Scientist: The target is the SUKH-4 immunity protein: MLDRIRDNARATALLANVFDFDLTRQDPVERVHLASGGKLQVAAGDAAGGTFFVCDGGPVLYASSEGTAGIVAEDSTAAVRLVTGLPTWQDVVACAPDVDAMRAAFEASYAELREEEPELDRLRAEVAAELELDEVPVEELLASLSVCLTELSPGFVLLNEDGDEYEPL

The starting nanobody is: EVQLVESGGGLVQPGGSLRLSCAASGFTFSSYWMSWVRQAPGKGLEWIGRITDDGSTYYNPSLKSLVTISRDNSKNTLYLQMNSLRAEDTATYYCARHKTRSRTGLGIWGQGTTVTVSS

Here is the predicted structure of the unmutated complex.
């Protein structure tokens, strides 16, 4: 998936500028490593200094600049589905694993985002078309995010160079 | 038109203090979360911290002891107080408004103000 994005200038630009998944942001706010010793590869960053990492085995870990981290997607394709299909996903993470509360938080935040970006639905569909990506229903994205945050994340403890643990998202 | 304009940058000696300002216009400033971000020459963006609509603050852990974010909603102004500045704090400093009235990503950015920490 990441190579497909790099080879598509339009998809790269939309993901960076509209969906806060910027492949040119390769520098996390500090050096980090998994407690397991597993490998991390920077995939992208966001405007607030957060970083998406591809872990050994494929899961995508998000590390915020605030010292929180968690698995947000099972692979890079799922990460792109997450950031395009739930562009306000950060507003819902505190509600996990309560998917009904997550949906309510998403509906409210998405309505606000659409006011700022009236073309949001069209731009999401354009990214999906450019990347040949089948879109997934919001309910499926919320359920997947909930499982990643609560069930997968405990296996992916992130540490800084001082050995301090990142807190859950 | 939504605008954010940073000011207060300049040259400061190591160990010095500086307060940056961000003047906001074109939106209901008091309803939005605001952030400060910086970029050192040749480096990536570093998120400094945020302030919520009710004034609660949250900071990048590595900067928490050096910075204080505040807002004056009556003046539509965001502030960044920086203390004990070092050469590594040399950067362009940006204020940014969140895309939603809550946590979701930064959407509107100022032009930035440059801080140089040098003897």
């Amino acid at each position: 998936m990441l190579d497909r994005i790099r080879d598509n200038a339009r998809a790269t630009a939309l993901l960076a500028n509209v969906f806060d998944f910027d492949l040119t942001r390769q520098d996390p706010v500090e050096r980090v490593h998994l407690a397991s010793g597993g490998k991390l590869q920077v995939a992208a960053g966001d405007a607030a200094g957060g970083t998406f990492f591809v872990c050994d085995g494929g899961p995508v870990l998000y590390a915020s600049s605030e010292g929180t981290a968690g698995i947000v997607a099972e692979d890079s394709t799922a990460a792109v589905r997450l950031v395009t299909g739930l562009p306000t996903w950060q507003d819902v993470v505190a509600c996990a694993p309560d998917v009904d509360a997550m949906r309510a938080a998403f509906e409210a935040s998405y309505a606000e985002l659409r006011e700022e970006e009236p073309e949001l639905d069209r731009l999401r569909a354009e990214v999906a078309a450019e990347l040949e990506l089948d879109e997934v229903p919001v309910e499926e994205l919320l359920a997947s995010l909930s499982v990643c945050l609560t069930e997968l994340s405990p296996g992916f403890v992130l540490l800084n160079e001082d050995g301090d643990e990142y807190e859950p998202l | 038109e939504v605008q954010l304009v940073e000011s207060g940058g300049g040259l400061v000696q190591p160990g010095g203090s500086l307060r940056l300002s961000c003047a906001a216009s074109g939106f209901t400033f008091s309803s939005y979360w605001m952030s400060w971000v910086r970029q050192a020459p040749g480096k990536g963006l570093e998120w400094i911290g945020r302030i919520t609509d009710d004034g609660s603050t949250y900071y990048n852990p590595s900067l928490k002891s050096l910075v204080t974010i505040s807002r004056d909603n009556s003046k539509n102004t965001l502030y960044l107080q920086m203390n004990s500045l070092r050469a590594e704090d040399t950067a362009t400093y940006y204020c940014a408004r969140h895309k939603t009235r809550s946590r979701t990503g930064l959407g509107i950015w100022g032009q930035g103000t440059t801080v140089t920490v040098s003897s």

Colleague: Every structure and binding outcome discussed here is computed rather than measured.

Scientist: Numbering each chain sequentially, what happens to binding in the nanobody's R103K/L106V mutant?

Colleague: It is predicted to fall sharply. In the binder's CDR3, Arg103 forms a salt bridge with target Glu66, rests against Gln90 and hydrogen-bonds through its backbone to Asp91, while Leu106 covers target Ala47 and Ala48. The mutant cannot be placed reliably. Both substitutions keep the general chemistry but shorten the reach, which may matter at either site.

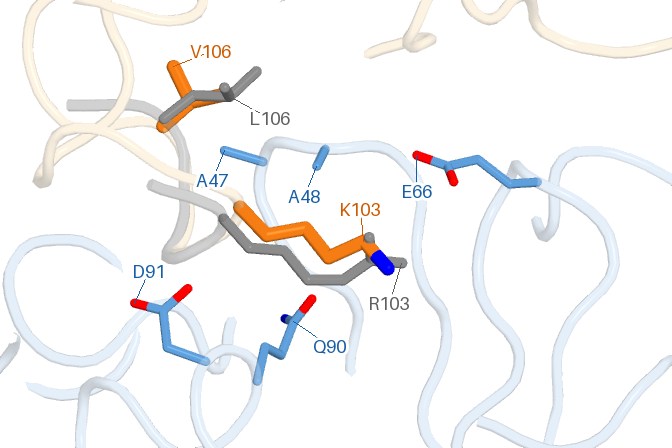
R103K/L106V near target Ala47, Ala48, Glu66, Gln90 and Asp91, with old side chains gray, new ones orange and target residues blue. Each close-up shows one of several predicted models, with close polar atoms joined by dashes; some don't hold up in repeat predictions, and the text doesn't count them.

Scientist: Summarise the binding consequence of K99V/R101E.

Colleague: Greatly reduced predicted binding, with no dependable pose. In CDR3, Lys99 hydrogen-bonds to the backbone of target Val18 and touches Leu113, while the binder's Arg101 lies against target Glu112 and bonds to it through its backbone. Removing two positive charges and adding a negative one probably suits this acidic surface poorly.

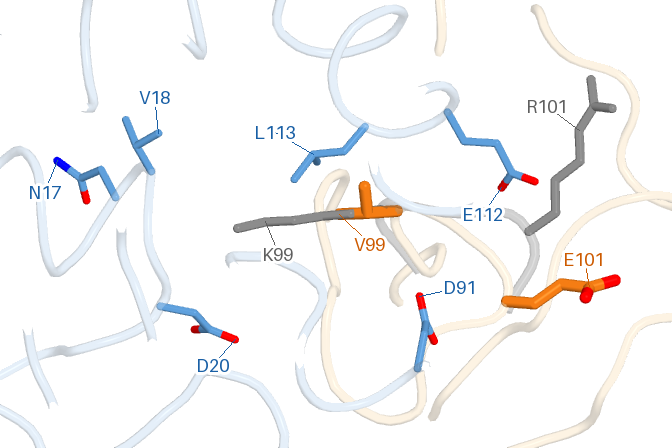
K99V/R101E laid onto the parent's pose, near target Val18, Asp20, Glu112 and Leu113.

Scientist: After Y58H, how well does this binder bind?

Colleague: Better than before, the prediction suggests, so Y58H joins the parent sequence. This CDR2 position sits against target Glu66 with either tyrosine or histidine. The smaller polar ring may fit better beside the carboxylate, but the contacts do not explain the gain.

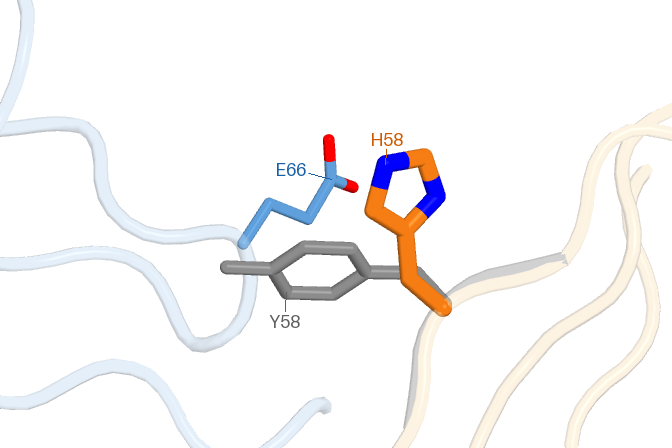
Y58H beside target Glu66, with the old binder laid onto the new pose.

Scientist: What happens to binding with R101L/R103K?

Colleague: It is expected to drop steeply, and no convincing complex emerges. Leucine puts a hydrophobic group where the binder's Arg101 meets acidic target Glu112. Lysine keeps the charge facing target Glu66 but lacks arginine's broad guanidinium group. R103K again comes with a partner, so its own effect is unclear.

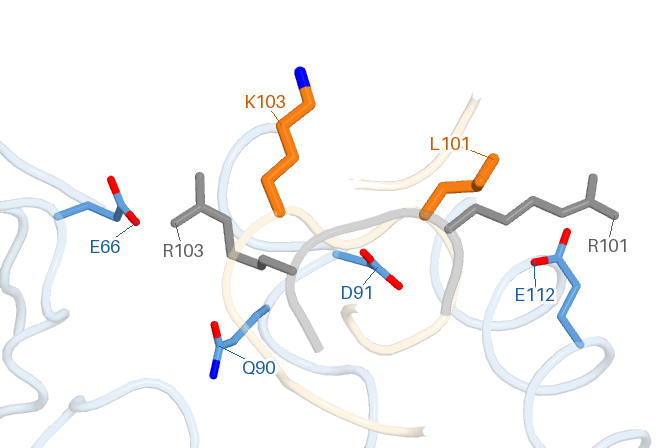
R101L/R103K with target Glu66, Gln90, Asp91 and Glu112.

Scientist: Sum up the effect of R97N/T104H.

Colleague: Much weaker modelled binding, without a reliable pose. In CDR3, Arg97 pairs with target Glu116, while Thr104 nestles against target Thr88 and hydrogen-bonds to Asp91 through both backbone and side chain. Asparagine cannot supply the salt bridge, and histidine may be too bulky to replace threonine.

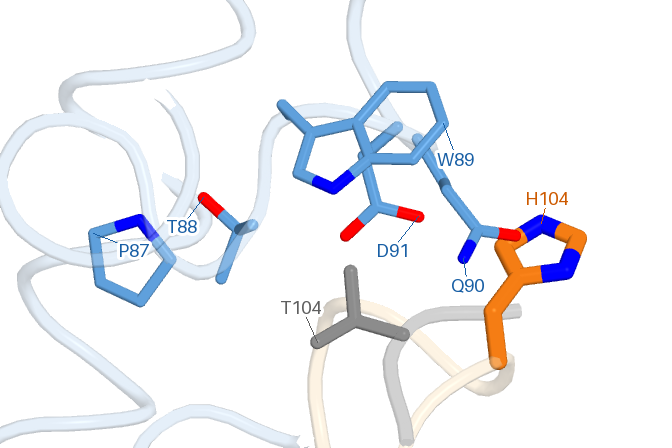
T104H among target Pro87, Thr88, Trp89, Gln90 and Asp91.

Scientist: After H58Y/K99R, how well does it bind?

Colleague: Far less well, by prediction, and its placement is uncertain. This restores the less favored tyrosine beside target Glu66 and enlarges the CDR3 side chain that reaches the backbone of target Val18. The starting design holds a pose with that tyrosine, which casts suspicion on K99R.

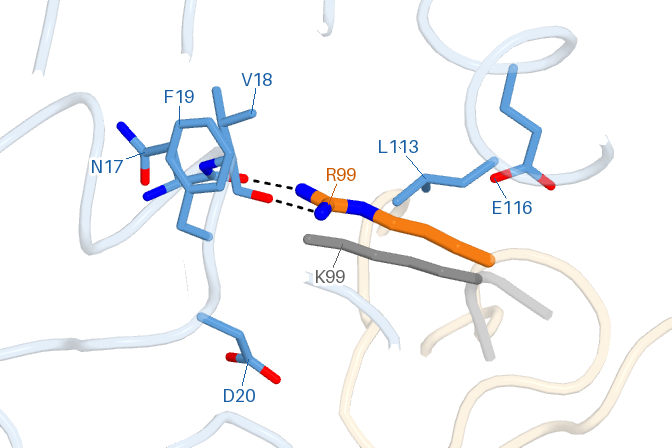
K99R near target Val18, Asp20, Leu113 and Glu116.

Scientist: What happens to binding with R103A alone?

Colleague: Predicted binding goes down heavily, leaving no trustworthy pose. Alanine cannot form arginine's salt bridge to target Glu66 and offers little surface to Gln90. The backbone could in principle still bond to target Asp91, so the loss points to the arginine side chain.

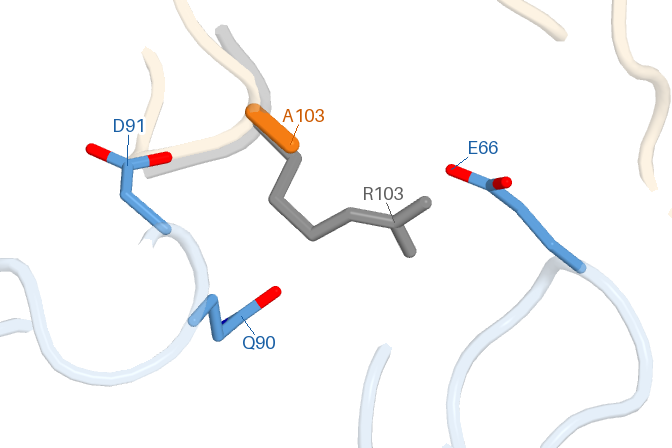
R103A with target Glu66, Gln90 and Asp91.

Scientist: Summarise what R97Y/T104L does to binding.

Colleague: A large computed reduction, with the binder's position unresolved. Tyrosine removes the charge that pairs with target Glu116, and leucine removes the hydroxyl that bonds to target Asp91. Extra hydrophobic surface seems a poor exchange beside these carboxylates, though either substitution could be responsible.

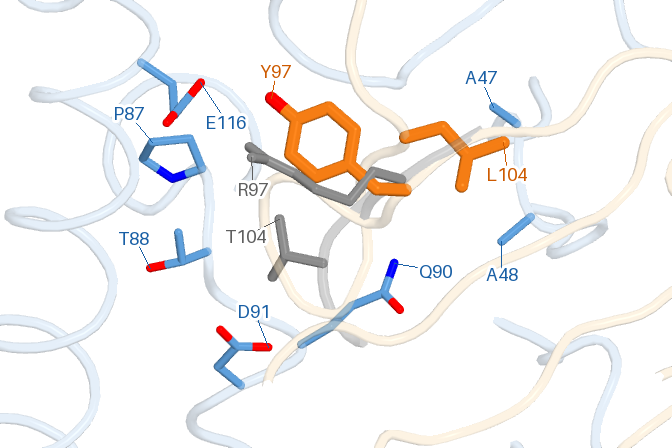
R97Y/T104L laid onto the parent's pose, near target Thr88, Asp91 and Glu116.

Scientist: After K99R by itself, how well does the binder bind?

Colleague: Much less well in the prediction, even with its His58 retained. No credible pose remains, so positive charge alone seems insufficient here. Lysine's compact amino group may fit against the backbone of target Val18, near Leu113, in a way that arginine's wide, flat tip cannot.

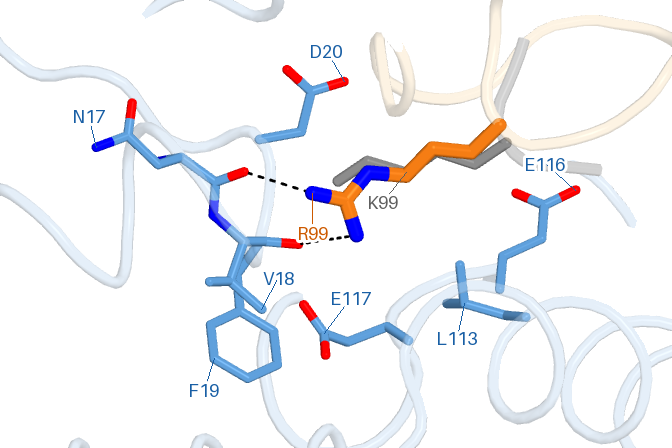
K99R among target Asn17, Val18, Phe19, Asp20 and Leu113.

Scientist: What happens to binding in the T100W/I108R mutant?

Colleague: It is predicted to decline severely. In CDR3, Thr100 hydrogen-bonds to target Asp91 and contacts Ser109, whereas Ile108 only grazes target Glu116. Tryptophan loses the hydroxyl and may crowd the site. Arginine could attract that glutamate, but with no settled pose its contribution is unknown.

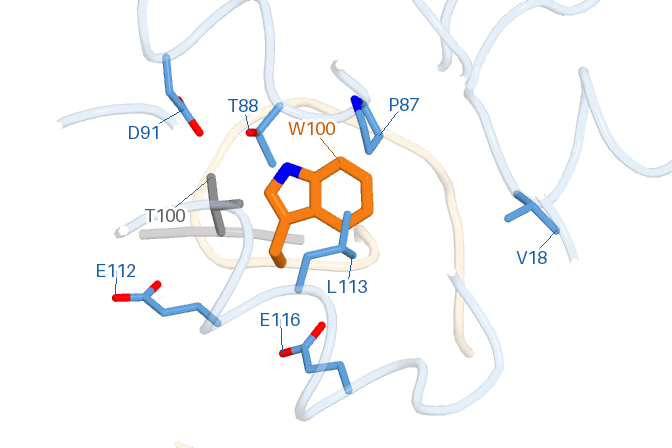
T100W near target Thr88, Asp91, Glu112 and Leu113.

Scientist: Summarise the binding consequence of Y32R/R50H.

Colleague: Enhanced predicted binding, and both substitutions join Y58H in the parent sequence. In CDR1, Tyr32 has no consistent contact, but Arg32 forms a salt bridge with Glu116 on a target helix. In CDR2, His50 exchanges arginine's salt bridge to target Glu66 for a hydrogen bond and close packing. The binder's Lys99 also gains a salt bridge to target Asp20. The new charge pairs plausibly help, although neither substitution can be credited separately.

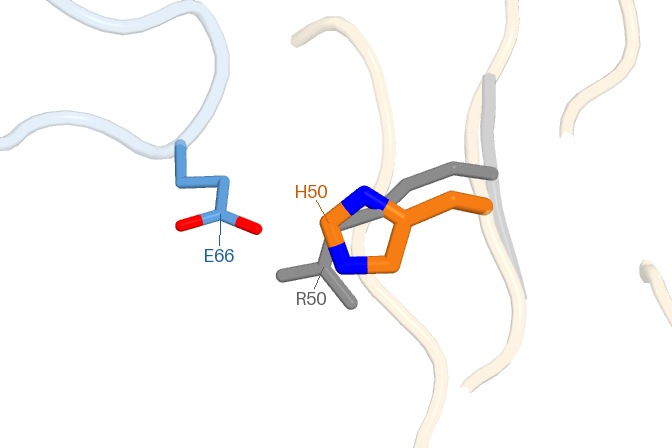
R50H beside target Glu66.

Scientist: After T100N, how well does it bind?

Colleague: It is expected to bind far less well, and it finds no clear position. In this parent, Thr100 fits against target Thr88 and Ser109 while bonding to Asp91. Asparagine can also donate hydrogen bonds, so threonine's branched shape and exact hydroxyl placement probably matter.

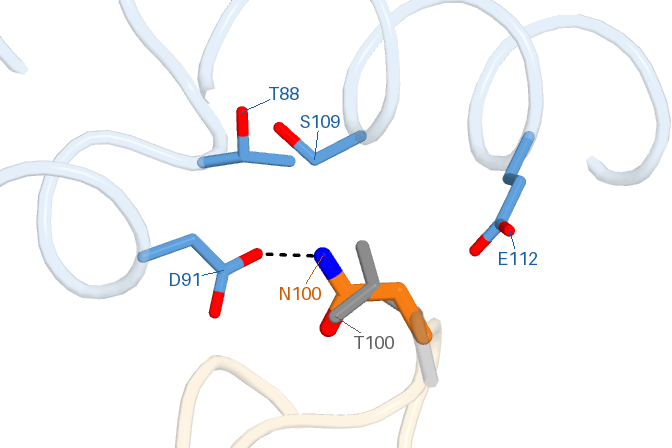
T100N with target Thr88, Asp91, Ser109 and Glu112.

Scientist: What happens to binding with Y59Q/T104K?

Colleague: Modelled binding goes down a long way. In CDR2, Gln59 loses tyrosine's faint contact with target Ser65. In CDR3, Lys104 lies against target Pro87 and Thr88 and bonds to the Pro87 backbone, but gives up threonine's hydrogen bonds to Asp91. The binder's Arg103 loses its backbone bond to that aspartate too. Disruption of this network is the likelier cause, though T104K is not isolated.

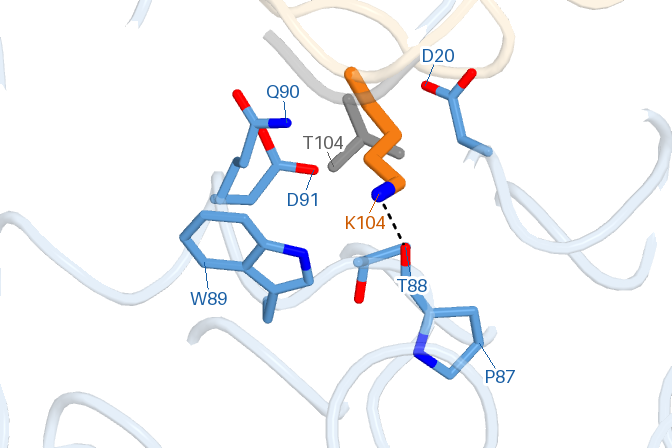
T104K near target Pro87, Thr88, Gln90 and Asp91.

Scientist: Sum up the consequence of R97W/T104M.

Colleague: Strongly reduced binding is predicted, with no well-defined complex. Tryptophan cannot replace the salt bridge to target Glu116, nor methionine the hydroxyl bond to target Asp91. As in the other mutants changing this pair, lost polar contacts offer an explanation without showing which position matters more.

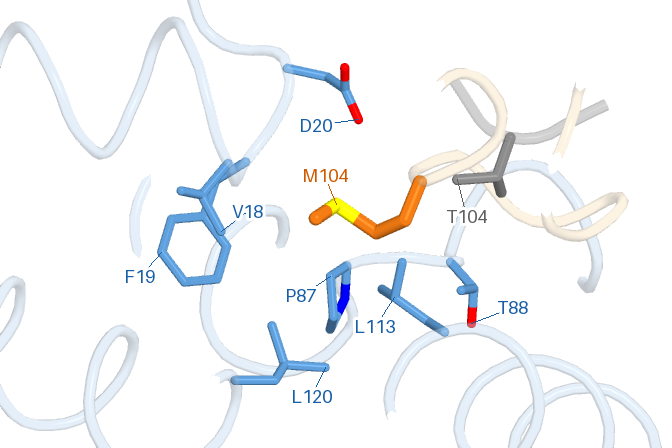
T104M laid onto the parent's pose, near target Val18, Phe19, Asp20, Pro87 and Thr88.

Scientist: After H58D/R101H, how well does the binder bind?

Colleague: Far less well, as computed. Its Asp58 still touches target Glu66, bringing like charges together. Its His101 keeps the packing and backbone bond with target Glu112, but a hydrogen bond replaces this parent's salt bridge. Elsewhere, binder Ser102 gains a bond to target Asp91, while binder Lys99 loses its pairing with target Asp20. Poorer charge matching probably outweighs the added bonds.

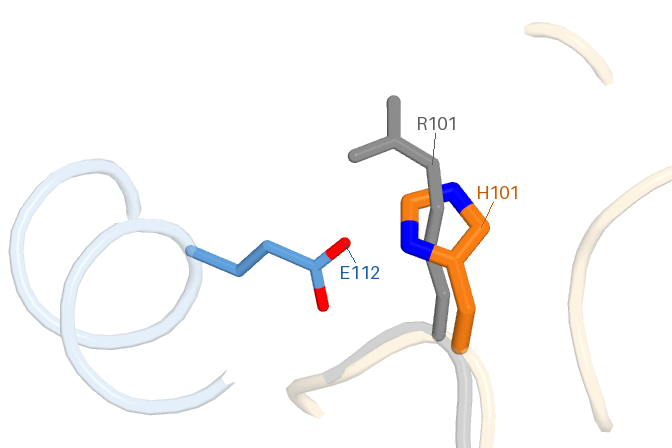
R101H beside target Glu112.

Scientist: What happens to binding with R103P?

Colleague: It is expected to weaken greatly, and the binder cannot be positioned with any certainty. Proline has neither the charge that pairs with target Glu66 nor a backbone NH to donate to target Asp91. Its rigid ring may also bend CDR3 away from target Gln90.

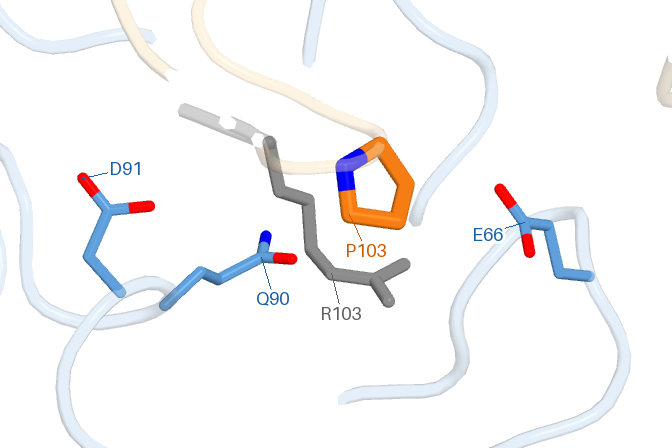
R103P with target Glu66, Gln90 and Asp91.

Scientist: Summarise the binding consequence of G105A.

Colleague: A large loss of predicted binding. Gly105 in CDR3 only brushes target Asp20, whereas alanine presses against it. Again the binder's Lys99 loses its salt bridge to that aspartate, and its Ser102 gains a bond to target Asp91. The methyl group may obstruct the charge pair, or the loop may need glycine's flexibility.

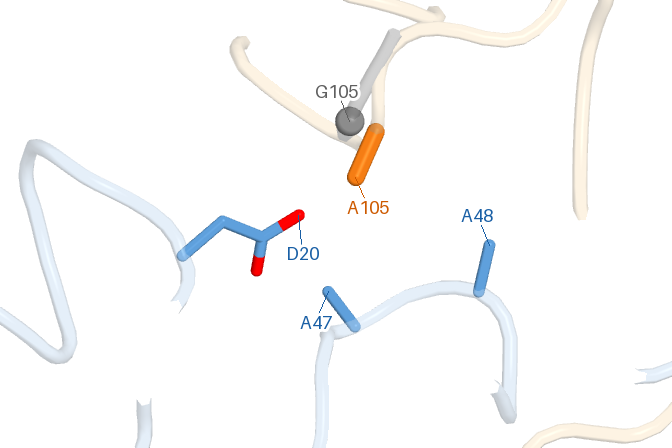
G105A near target Asp20, Ala47 and Ala48.

Scientist: Which design ranks best overall?

Colleague: The one carrying Y32R/R50H/Y58H. Its predicted binding is far better than the starting design's, with moderate confidence in the modelled interface. Its sequence is: EVQLVESGGGLVQPGGSLRLSCAASGFTFSSRWMSWVRQAPGKGLEWIGHITDDGSTHYNPSLKSLVTISRDNSKNTLYLQMNSLRAEDTATYYCARHKTRSRTGLGIWGQGTTVTVSS

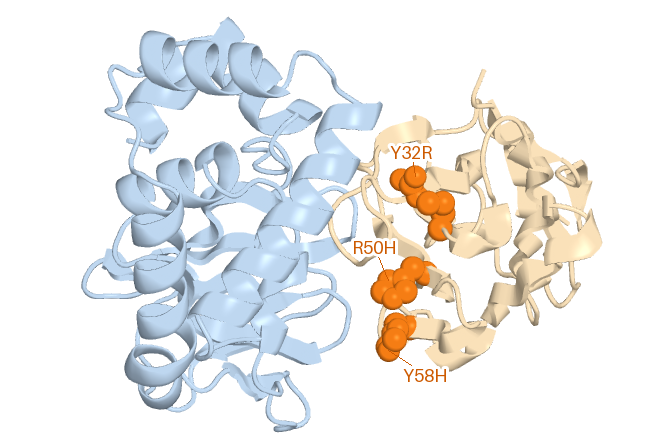
The whole final complex, with the target pale blue, the binder pale orange and side chains that differ from the start as orange spheres.

Scientist: What does this target want from a binder?

Colleague: The predictions favor precisely placed positive charges and hydrogen-bond donors facing its acidic residues. On the binder, that means Arg32 and Arg97 for target Glu116, Lys99 for target Asp20 and the Val18 backbone, Arg101 for target Glu112, and Arg103, His50 and His58 around target Glu66. They also favor small threonines at binder positions 100 and 104 to bond with target Asp91, and glycine at 105. Alongside these, binder Trp47, Leu106 and Trp109 cover the target's Ala47 to Gly49 stretch.

Single substitutions give the clearest support at binder positions 58, 99, 100, 103 and 105. The predictions disfavor acidic side chains beside the target's glutamates, added bulk in the middle of CDR3, and even conservative exchanges such as K99R that keep a charge but change its shape.